# Side-chain swaps in a minibinder against a Stenotrophomonas YdcF family protein

Target, the YdcF family protein (possibly a single domain): MLGAGIDQDAHGSRPGLAGYSRLMAATQRYLACERTGESCVVLVSGGATAPDNAAEANVYARELIALGVPAEHIIREHASVNTWQNASNSIRMIQRDSVRVVLVTSGLHLRRSLIYFRHFGVVAEGLPSDRLRASPGWLPSAYNLLLIEVMLHEYIGVLRYHVYNGMGWNEESIKLDSVTPAATTHASPH

Starting minibinder, 66 residues: MSEVERLAREFAKEKGFELKEFAEDGHFFYPAVYGKDKSDDDIYDKEHDLYMYAIKVKLKILQENN

Folding the sequences together gives this model.
């Protein structure tokens, strides 16, 4: 599960608005997995975006516990500050052999997130937590403007990935034997 | 009106808030509350509680139907 930001004030922190649908989707998939009798884990990925902010992984893990995911079945990846790092850091924490990976994020963000995970050697099943899209109406609204901004950001990110990859500027993929070294956050232009 | 929405409206009403908007599409919830004479901080805290309550109710309903 990818974190969707946090809202923080003097009284505490909570998931960002897009995070609640991700919590619902991740918890529902976890409960479905648990019913199969297989070993099931929720990896929560997201760090602090500012020095005084809580790490996203910690905020979202707290709410997963409140929804009934056992704390021992939650893995926290709290170093990432962007989607590239979400993919690279999460994959370093996964034993990829015999593991099915389900990537939970917002529908508009899913394509870029899957591309980044594949780059680091994991073909994940995409689970969109929502299917929001801009209304085809031409009357401006704050909601539609926000969705258009998110769509442009995702499009530019995918384009940037392909340009950088074609130039050899992207970090190399992760091999199973490379997972043993200590996890190091890489500086990424993504 | 879905059972999740009905229970969410009851929960908000018990806390002295009115559920203004509610959208439900798969995993998506969009509850917004209004509280006449309530502070922005009170509305903020109740929105979080309402989201978590709605998720819990929805998960319970889905488990009982399976």
């Amino acid at each position: 599960m990818l974190g969707a930001g946090i809202d923080q004030d003097a009284h505490g922190s909570r998931p960002g608005l897009a995070g609640y649908s991700r919590l619902m989707a991740a918890t529902q998939r976890y409960l479905a997995c648990e019913r199969t009798g297989e070993s099931c884990v929720v990896l929560v990925s997201g760090g602090a975006t500012a020095p005084d902010n809580a790490a996203e992984a910690n905020v979202y893990a707290r709410e997963l516990i409140a929804l009934g995911v056992p704390a021992e079945h939650i893995i926290r990846e709290h170093a990432s500050v962007n989607t590239w790092q979400n993919a690279s850091n999460s994959i370093r924490m996964i034993q990829r052999d015999s593991v099915r990976v389900v990537l939970v994020t917002s529908g508009l963000h899913l394509r870029r997130s899957l591309i980044y995970f594949r780059h680091f050697g994991v073909v994940a099943e995409g689970l969109p937590s929502d299917r929001l899209r801009a209304s085809p109406g031409w009357l401006p609204s704050a909601y539609n403007l926000l969705l258009i901004e998110v769509m442009l950001h995702e499009y530019i990110g995918v384009l940037r990935y392909h340009v950088y990859n074609g130039m050899g500027w992207n970090e190399e993929s992760i091999k199973l034997d490379s997972v043993t070294p200590a996890a190091t956050t890489h500086a990424s232009p993504h | 009106m879905s059972e999740v929405e009905r229970l969410a409206r009851e929960f908000a009403k018990e806390k002295g808030f009115e559920l203004k908007e509610f959208a439900e599409d798969g995993h998506f919830f969009y509850p917004a509350v209004y509280g006449k004479d309530k502070s922005d901080d009170d509305i903020y805290d109740k929105e979080h509680d309402l989201y978590m309550y709605a998720i819990k109710v929805k998960l319970k309903i889905l488990q009982e139907n399976n």

The site centres on a helical patch formed by target Leu17, Tyr20, Met24 and Leu67, bordered by the polar Arg14, Gln28 and Glu63. The binder's second helix lays His48, Tyr51, Met52, Ile55 and Leu59 along this patch, while its His27 and Phe29 reach target Met24 from a loop and the following strand.

All structures and binding effects here are computed, not measured. Each trial modifies the parent, the best design so far.

## Trial 1: Ala23Ser/His27Asn/Met52Glu/Ala54Ile

Predicted affinity decreases with these swaps, and the parent stays. Binder His27 rests against target Met24 and Ala25 and hydrogen-bonds to Gln28, whereas Asn27 only grazes that surface. Binder Glu52 gains a salt bridge to target Arg14 but leaves Leu67 and brings negative charge near Glu63. Positions 23 and 54 make no lasting target contact, so the other two swaps are likelier causes, though neither is isolated.

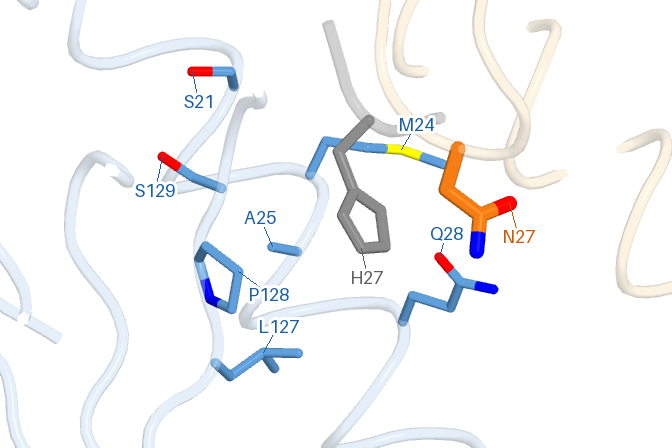
His27Asn near target Met24, Ala25 and Gln28, with the old side chain gray, the new one orange and target residues blue. Each close-up shows one of several predicted models, with close polar atoms joined by dashes; the discussion ignores those that don't recur across predictions.

## Trial 2: Phe17Tyr/Ala23Leu/Tyr44Ser/Lys46Ile

Prediction for this set: probably a better binder. It becomes the parent. The larger Leu23, on the binder's first strand, reaches target Trp138. Binder Phe28 picks up target Leu139 and Tyr143, and binder Tyr30 meets target Pro140. Ser44 gives up the tyrosine's packing and hydrogen bonds with target Asp7 and Arg14, while binder positions 17 and 46 remain off the interface. Added hydrophobic contact may outweigh that loss, but no single swap can be credited.

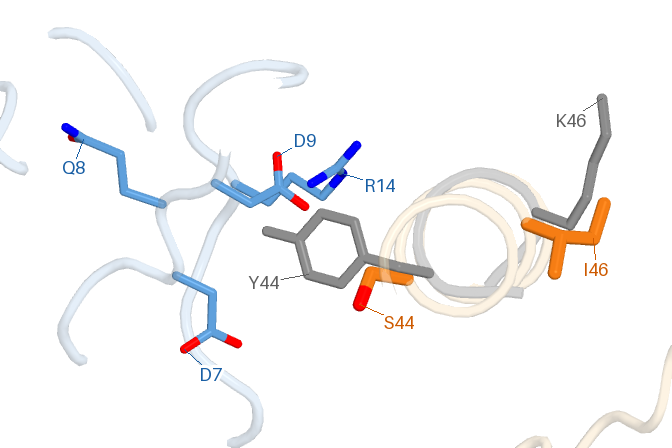
Tyr44Ser and Lys46Ile with target Asp7, Gln8, Asp9 and Arg14.

## Trial 3: Pro31Ile

Pro31Ile is expected to bind more tightly than the parent and is carried forward. Neither side chain holds a target contact. Nearby, binder Phe28 gains target Asp130 and binder Tyr30 gains target Leu17, although binder His27 loses a hydrogen bond to the backbone of target Ser129. Isoleucine suits a strand better than proline, so it may help by settling the second strand.

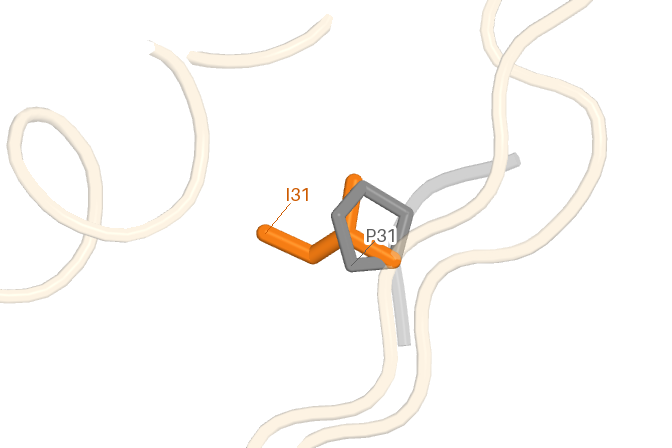
Pro31Ile, with no target residue close enough to draw.

## Trial 4: Leu59Met

Computed affinity is maintained with Leu59Met, and the parent is kept. Methionine covers the same target residues as leucine: Met24, Thr27 and Gln28. This spot seems to accept either medium-sized, helix-friendly hydrophobe. Binder Phe29 loses its contact with target Met24 at no evident cost.

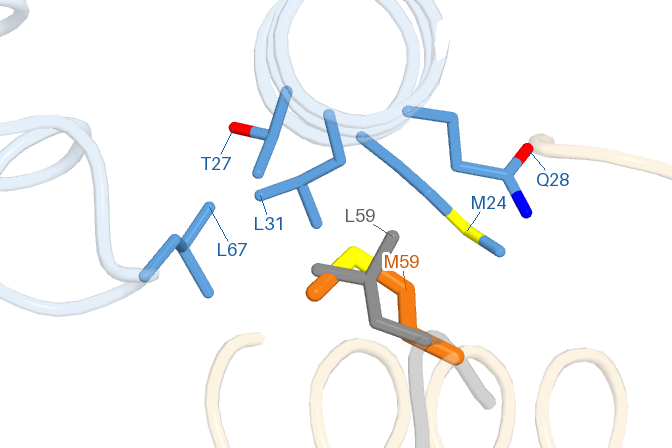
Leu59Met beside target Met24, Thr27 and Gln28.

## Trial 5: Lys20Val/His27Asn/Ile31Val/Ser44Tyr

The prediction marks this combination as a probable loss in binding, so it is dropped. Asn27 lies against target Ser21 and Met24 but lacks histidine's hydrogen bond to Gln28. The restored Tyr44 regains target Arg14, whose salt bridge shifts from binder Asp45 to Glu47. Neither new valine engages the target, and binder Phe28 loses target Asp130. His27Asn also appears in trial 1, which makes it a suspect without proving it responsible.

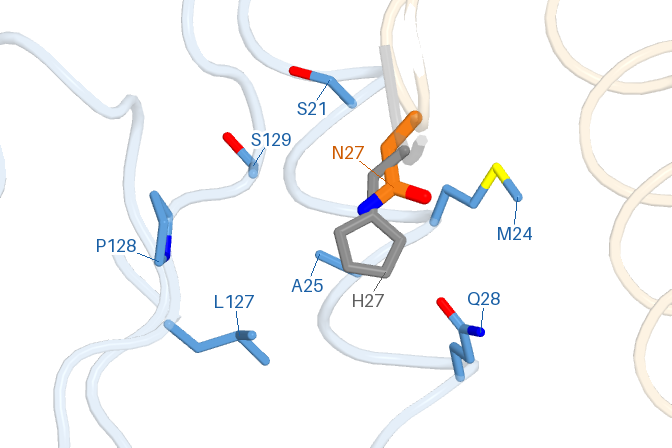
His27Asn with target Ser21, Met24, Gln28 and Ser129.

## Trial 6: His27Leu/Asp41Pro/Ile55Pro/Leu59Val

This variant is predicted to bind far less tightly than the parent and is discarded. It cannot be placed reliably on the target, so its contacts are unknown. In the parent, Ile55 sits against target Tyr20, Met24 and Leu67. Proline there plausibly disrupts the binding helix, though the other swaps may contribute.

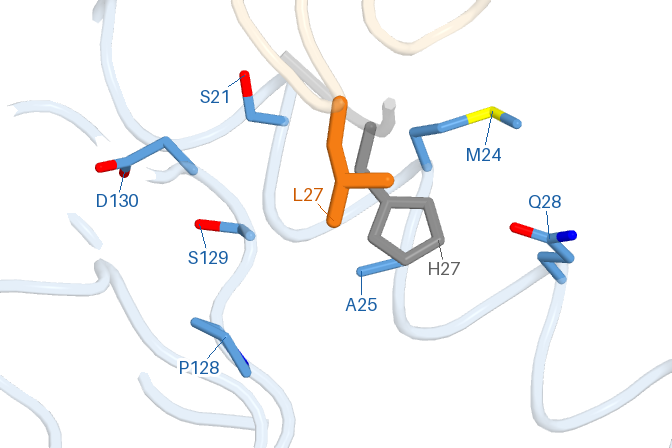
His27Leu, overlaid on the parent's pose, near target Met24, Ala25 and Gln28.

## Trial 7: Ser44Lys

Modelled affinity holds level with Ser44Lys, and serine stays. Ser44 only brushes target Asp9 and Arg14, while lysine forms a salt bridge with target Asp7. Binder Asp25 also pairs with target Arg131. These peripheral charge pairs may add little because water competes for them.

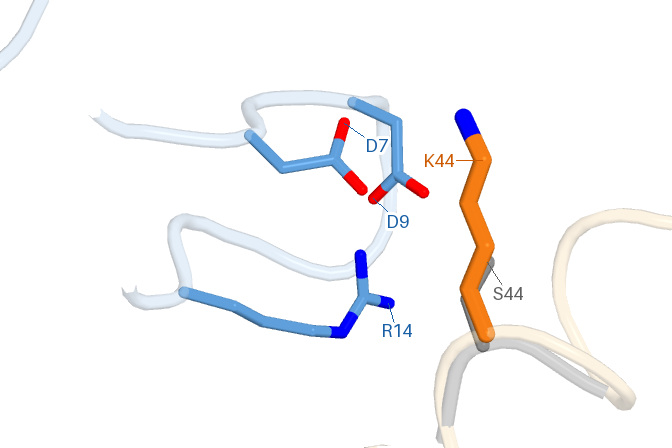
Ser44Lys with target Asp7, Asp9 and Arg14.

## Trial 8: Tyr30Pro/Tyr51Arg/Ile55Trp/Leu62Phe

Prediction for these swaps: probably a much worse binder. None is kept. Pro30 loses target Leu17. Arg51 still meets target Leu17 and Tyr20, but brings charge to a hydrophobic surface. Bulky Trp55 trades target Leu67 for Ser21, and binder position 62 stays marginal. Binder His27 also loses target Met24, Ala25 and Gln28, suggesting a wider disturbance that cannot be assigned to one swap.

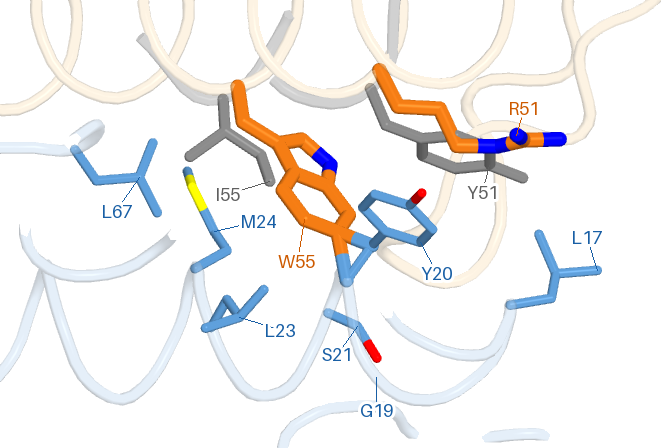
Ile55Trp and Tyr51Arg among target Leu17, Tyr20, Met24 and Leu67.

## Trial 9: Asp45Arg

Asp45Arg is expected to bind about as well as the parent, which stands. Binder Asp45 hydrogen-bonds to target His11 and pairs with Arg14, but also sits near the target's negative Asp9. Arginine keeps only a faint touch on His11, while binder Ser44 gains a hydrogen bond to target Arg14. The losses and gains may roughly cancel.

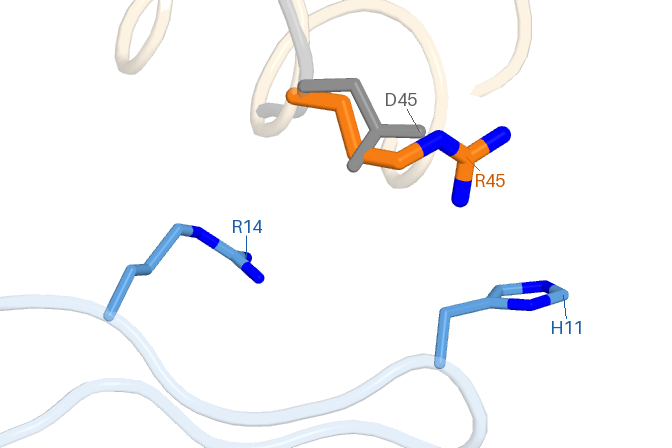
Asp45Arg beside target His11 and Arg14.

## Trial 10: Gln63Asn

Predicted affinity is essentially unchanged by Gln63Asn, which is not adopted. Glutamine skims target Leu31 and asparagine skims target Arg35, so this position near the helix end appears to contribute little.

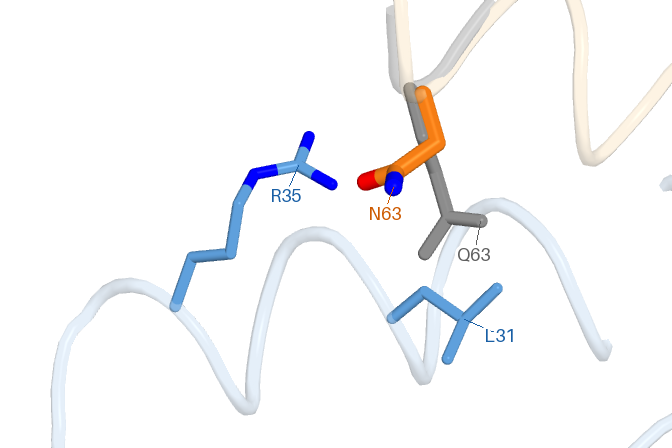
Gln63Asn near target Leu31 and Arg35.

## Trial 11: His27Gly/Phe28Tyr/Asp41Glu/Met52Arg

The computed verdict on this set is probably much weaker binding, and the parent stays. Gly27 has no side chain to hydrogen-bond with target Gln28. Arg52 forms a salt bridge with target Glu63 but leaves Leu67. Tyr28 retains target Asp130 and Leu132, and Glu41 adds a hydrogen bond to target His11. Binder Phe29 and Tyr30 lose their packing against target Met24 and Leu17, so the new polar contacts apparently cannot offset a looser loop and strand.

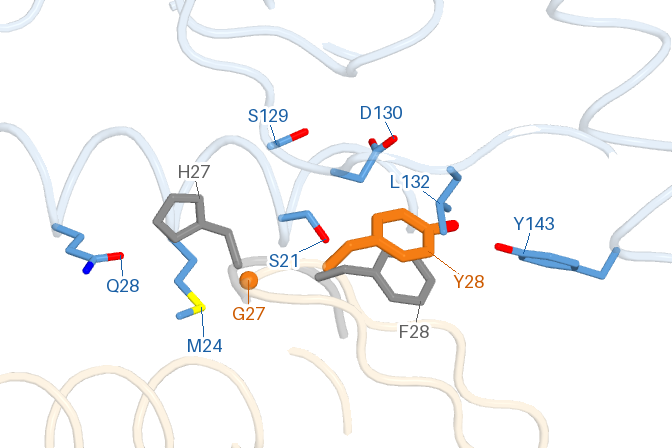
His27Gly and Phe28Tyr with target Met24, Gln28, Asp130 and Leu132.

## Trial 12: Met52Ile

Met52Ile is predicted to bind as well as the parent, so methionine remains. Isoleucine keeps target Tyr20 and Glu63 but no longer reaches Leu67. That contact seems dispensable when the side chain stays hydrophobic.

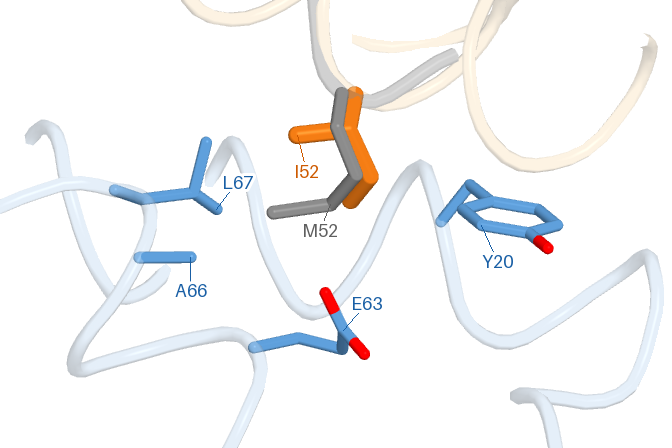
Met52Ile with target Tyr20, Glu63 and Leu67.

## Trial 13: Phe29Trp/Asp41Asn/Asp42Thr/His48Ile

Modelled affinity falls sharply with these swaps, and they are rejected. No dependable binding pose emerges, so only the parent's contacts offer clues. Isoleucine cannot reproduce the hydrogen bond from binder His48 to target Tyr20, and tryptophan may be too large where binder Phe29 meets target Met24. The two aspartate swaps, near target His11, could also matter.

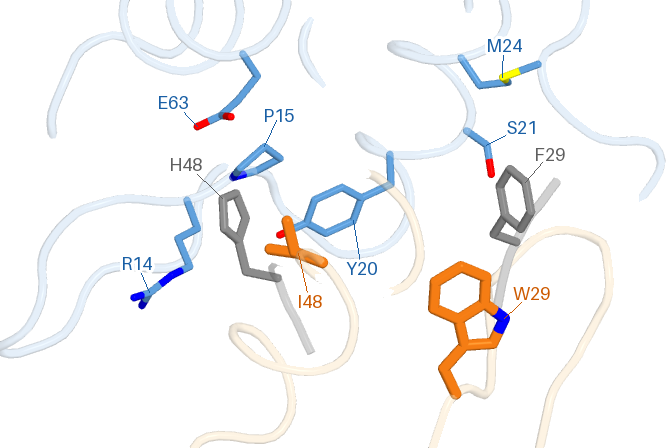
His48Ile and Phe29Trp, overlaid on the parent's pose, with target Arg14, Tyr20, Ser21 and Met24.

## Trial 14: Met52Arg

Prediction for Met52Arg alone: probably a worse binder. The parent is kept. Arginine pairs with target Glu63 but approaches the target's positive Arg14 and gives up packing on Tyr20 and Leu67. Binder Phe29 and Tyr30 again lose packing. Alongside the glutamate and isoleucine variants, this suggests that position 52 prefers an uncharged hydrophobe, since either charge finds a repelling neighbour.

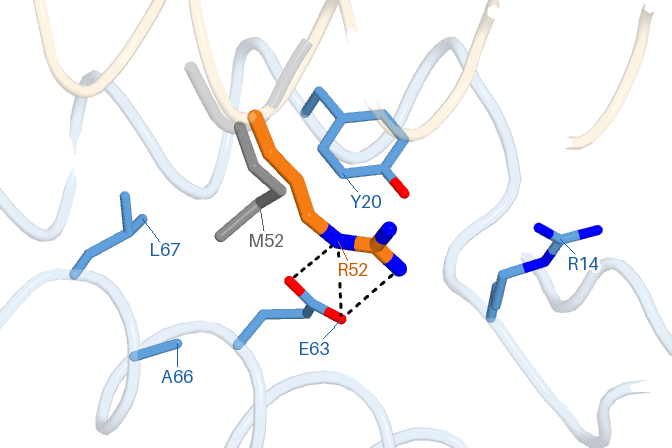
Met52Arg among target Arg14, Tyr20, Glu63 and Leu67.

## Trial 15: Leu59Pro

Leu59Pro is expected to bind far more weakly than the parent and is dropped. Leucine lies against target Met24, Thr27 and Gln28, whereas the variant's placement is too uncertain to read. Unlike the tolerated methionine, proline cannot donate a backbone hydrogen bond and probably distorts the helix.

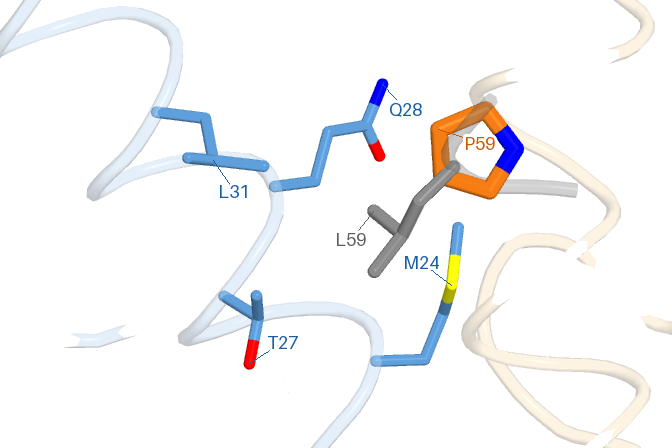
Leu59Pro, overlaid on the parent's pose, beside target Met24, Thr27 and Gln28.

## Trial 16: Phe29His

Computed affinity decreases with Phe29His, so phenylalanine stays. Binder Phe29 presses against target Met24, and its backbone hydrogen-bonds to target Ser21. Histidine loses that bond and only grazes target Leu17 and Met24. The smaller, more polar ring may seat the strand less well.

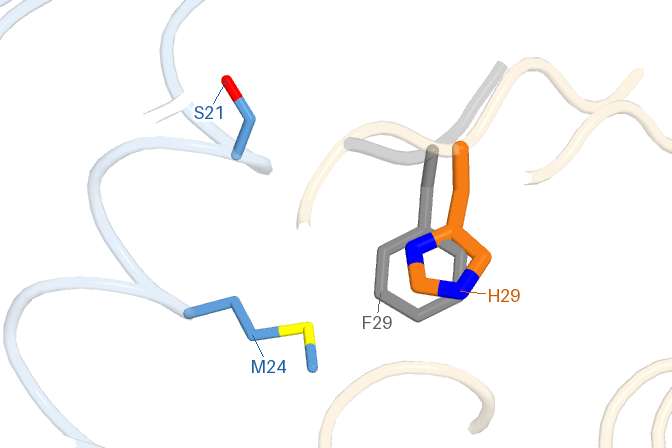
Phe29His next to target Ser21 and Met24.

## Final design

The best design is the trial 3 variant, carrying Phe17Tyr/Ala23Leu/Pro31Ile/Tyr44Ser/Lys46Ile. It is predicted to bind far better than the start, with a confidently modelled interface.

Final sequence: MSEVERLAREFAKEKGYELKEFLEDGHFFYIAVYGKDKSDDDISDIEHDLYMYAIKVKLKILQENN

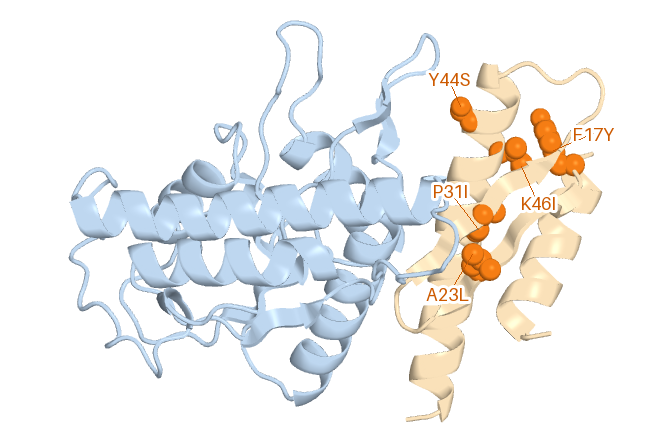
The final complex, with the target pale blue, the binder pale orange and side chains that differ from the start as orange spheres.

## What this target wants from a binder

The predictions favor an unbroken helix with a hydrophobic face against target Leu17, Tyr20, Met24 and Leu67. On the binder, that means Tyr51, Ile55, methionine or isoleucine at 52, and leucine or methionine at 59. Binder His27 and His48 add hydrogen bonds to target Gln28 and Tyr20, respectively. The evidence for binder positions 27, 48, 51 and 55 comes only from contacts and combined swaps.

On the binder's second strand, the favored design presents aromatic Phe28, Phe29 and Tyr30, with phenylalanine preferred over histidine at 29 and isoleucine over proline at 31. Peripheral binder positions 44, 45 and 63 tolerate the single swaps tried.

The predictions argue against proline within the helix's binding stretch, charge at binder position 52, and trading central packing for a salt bridge.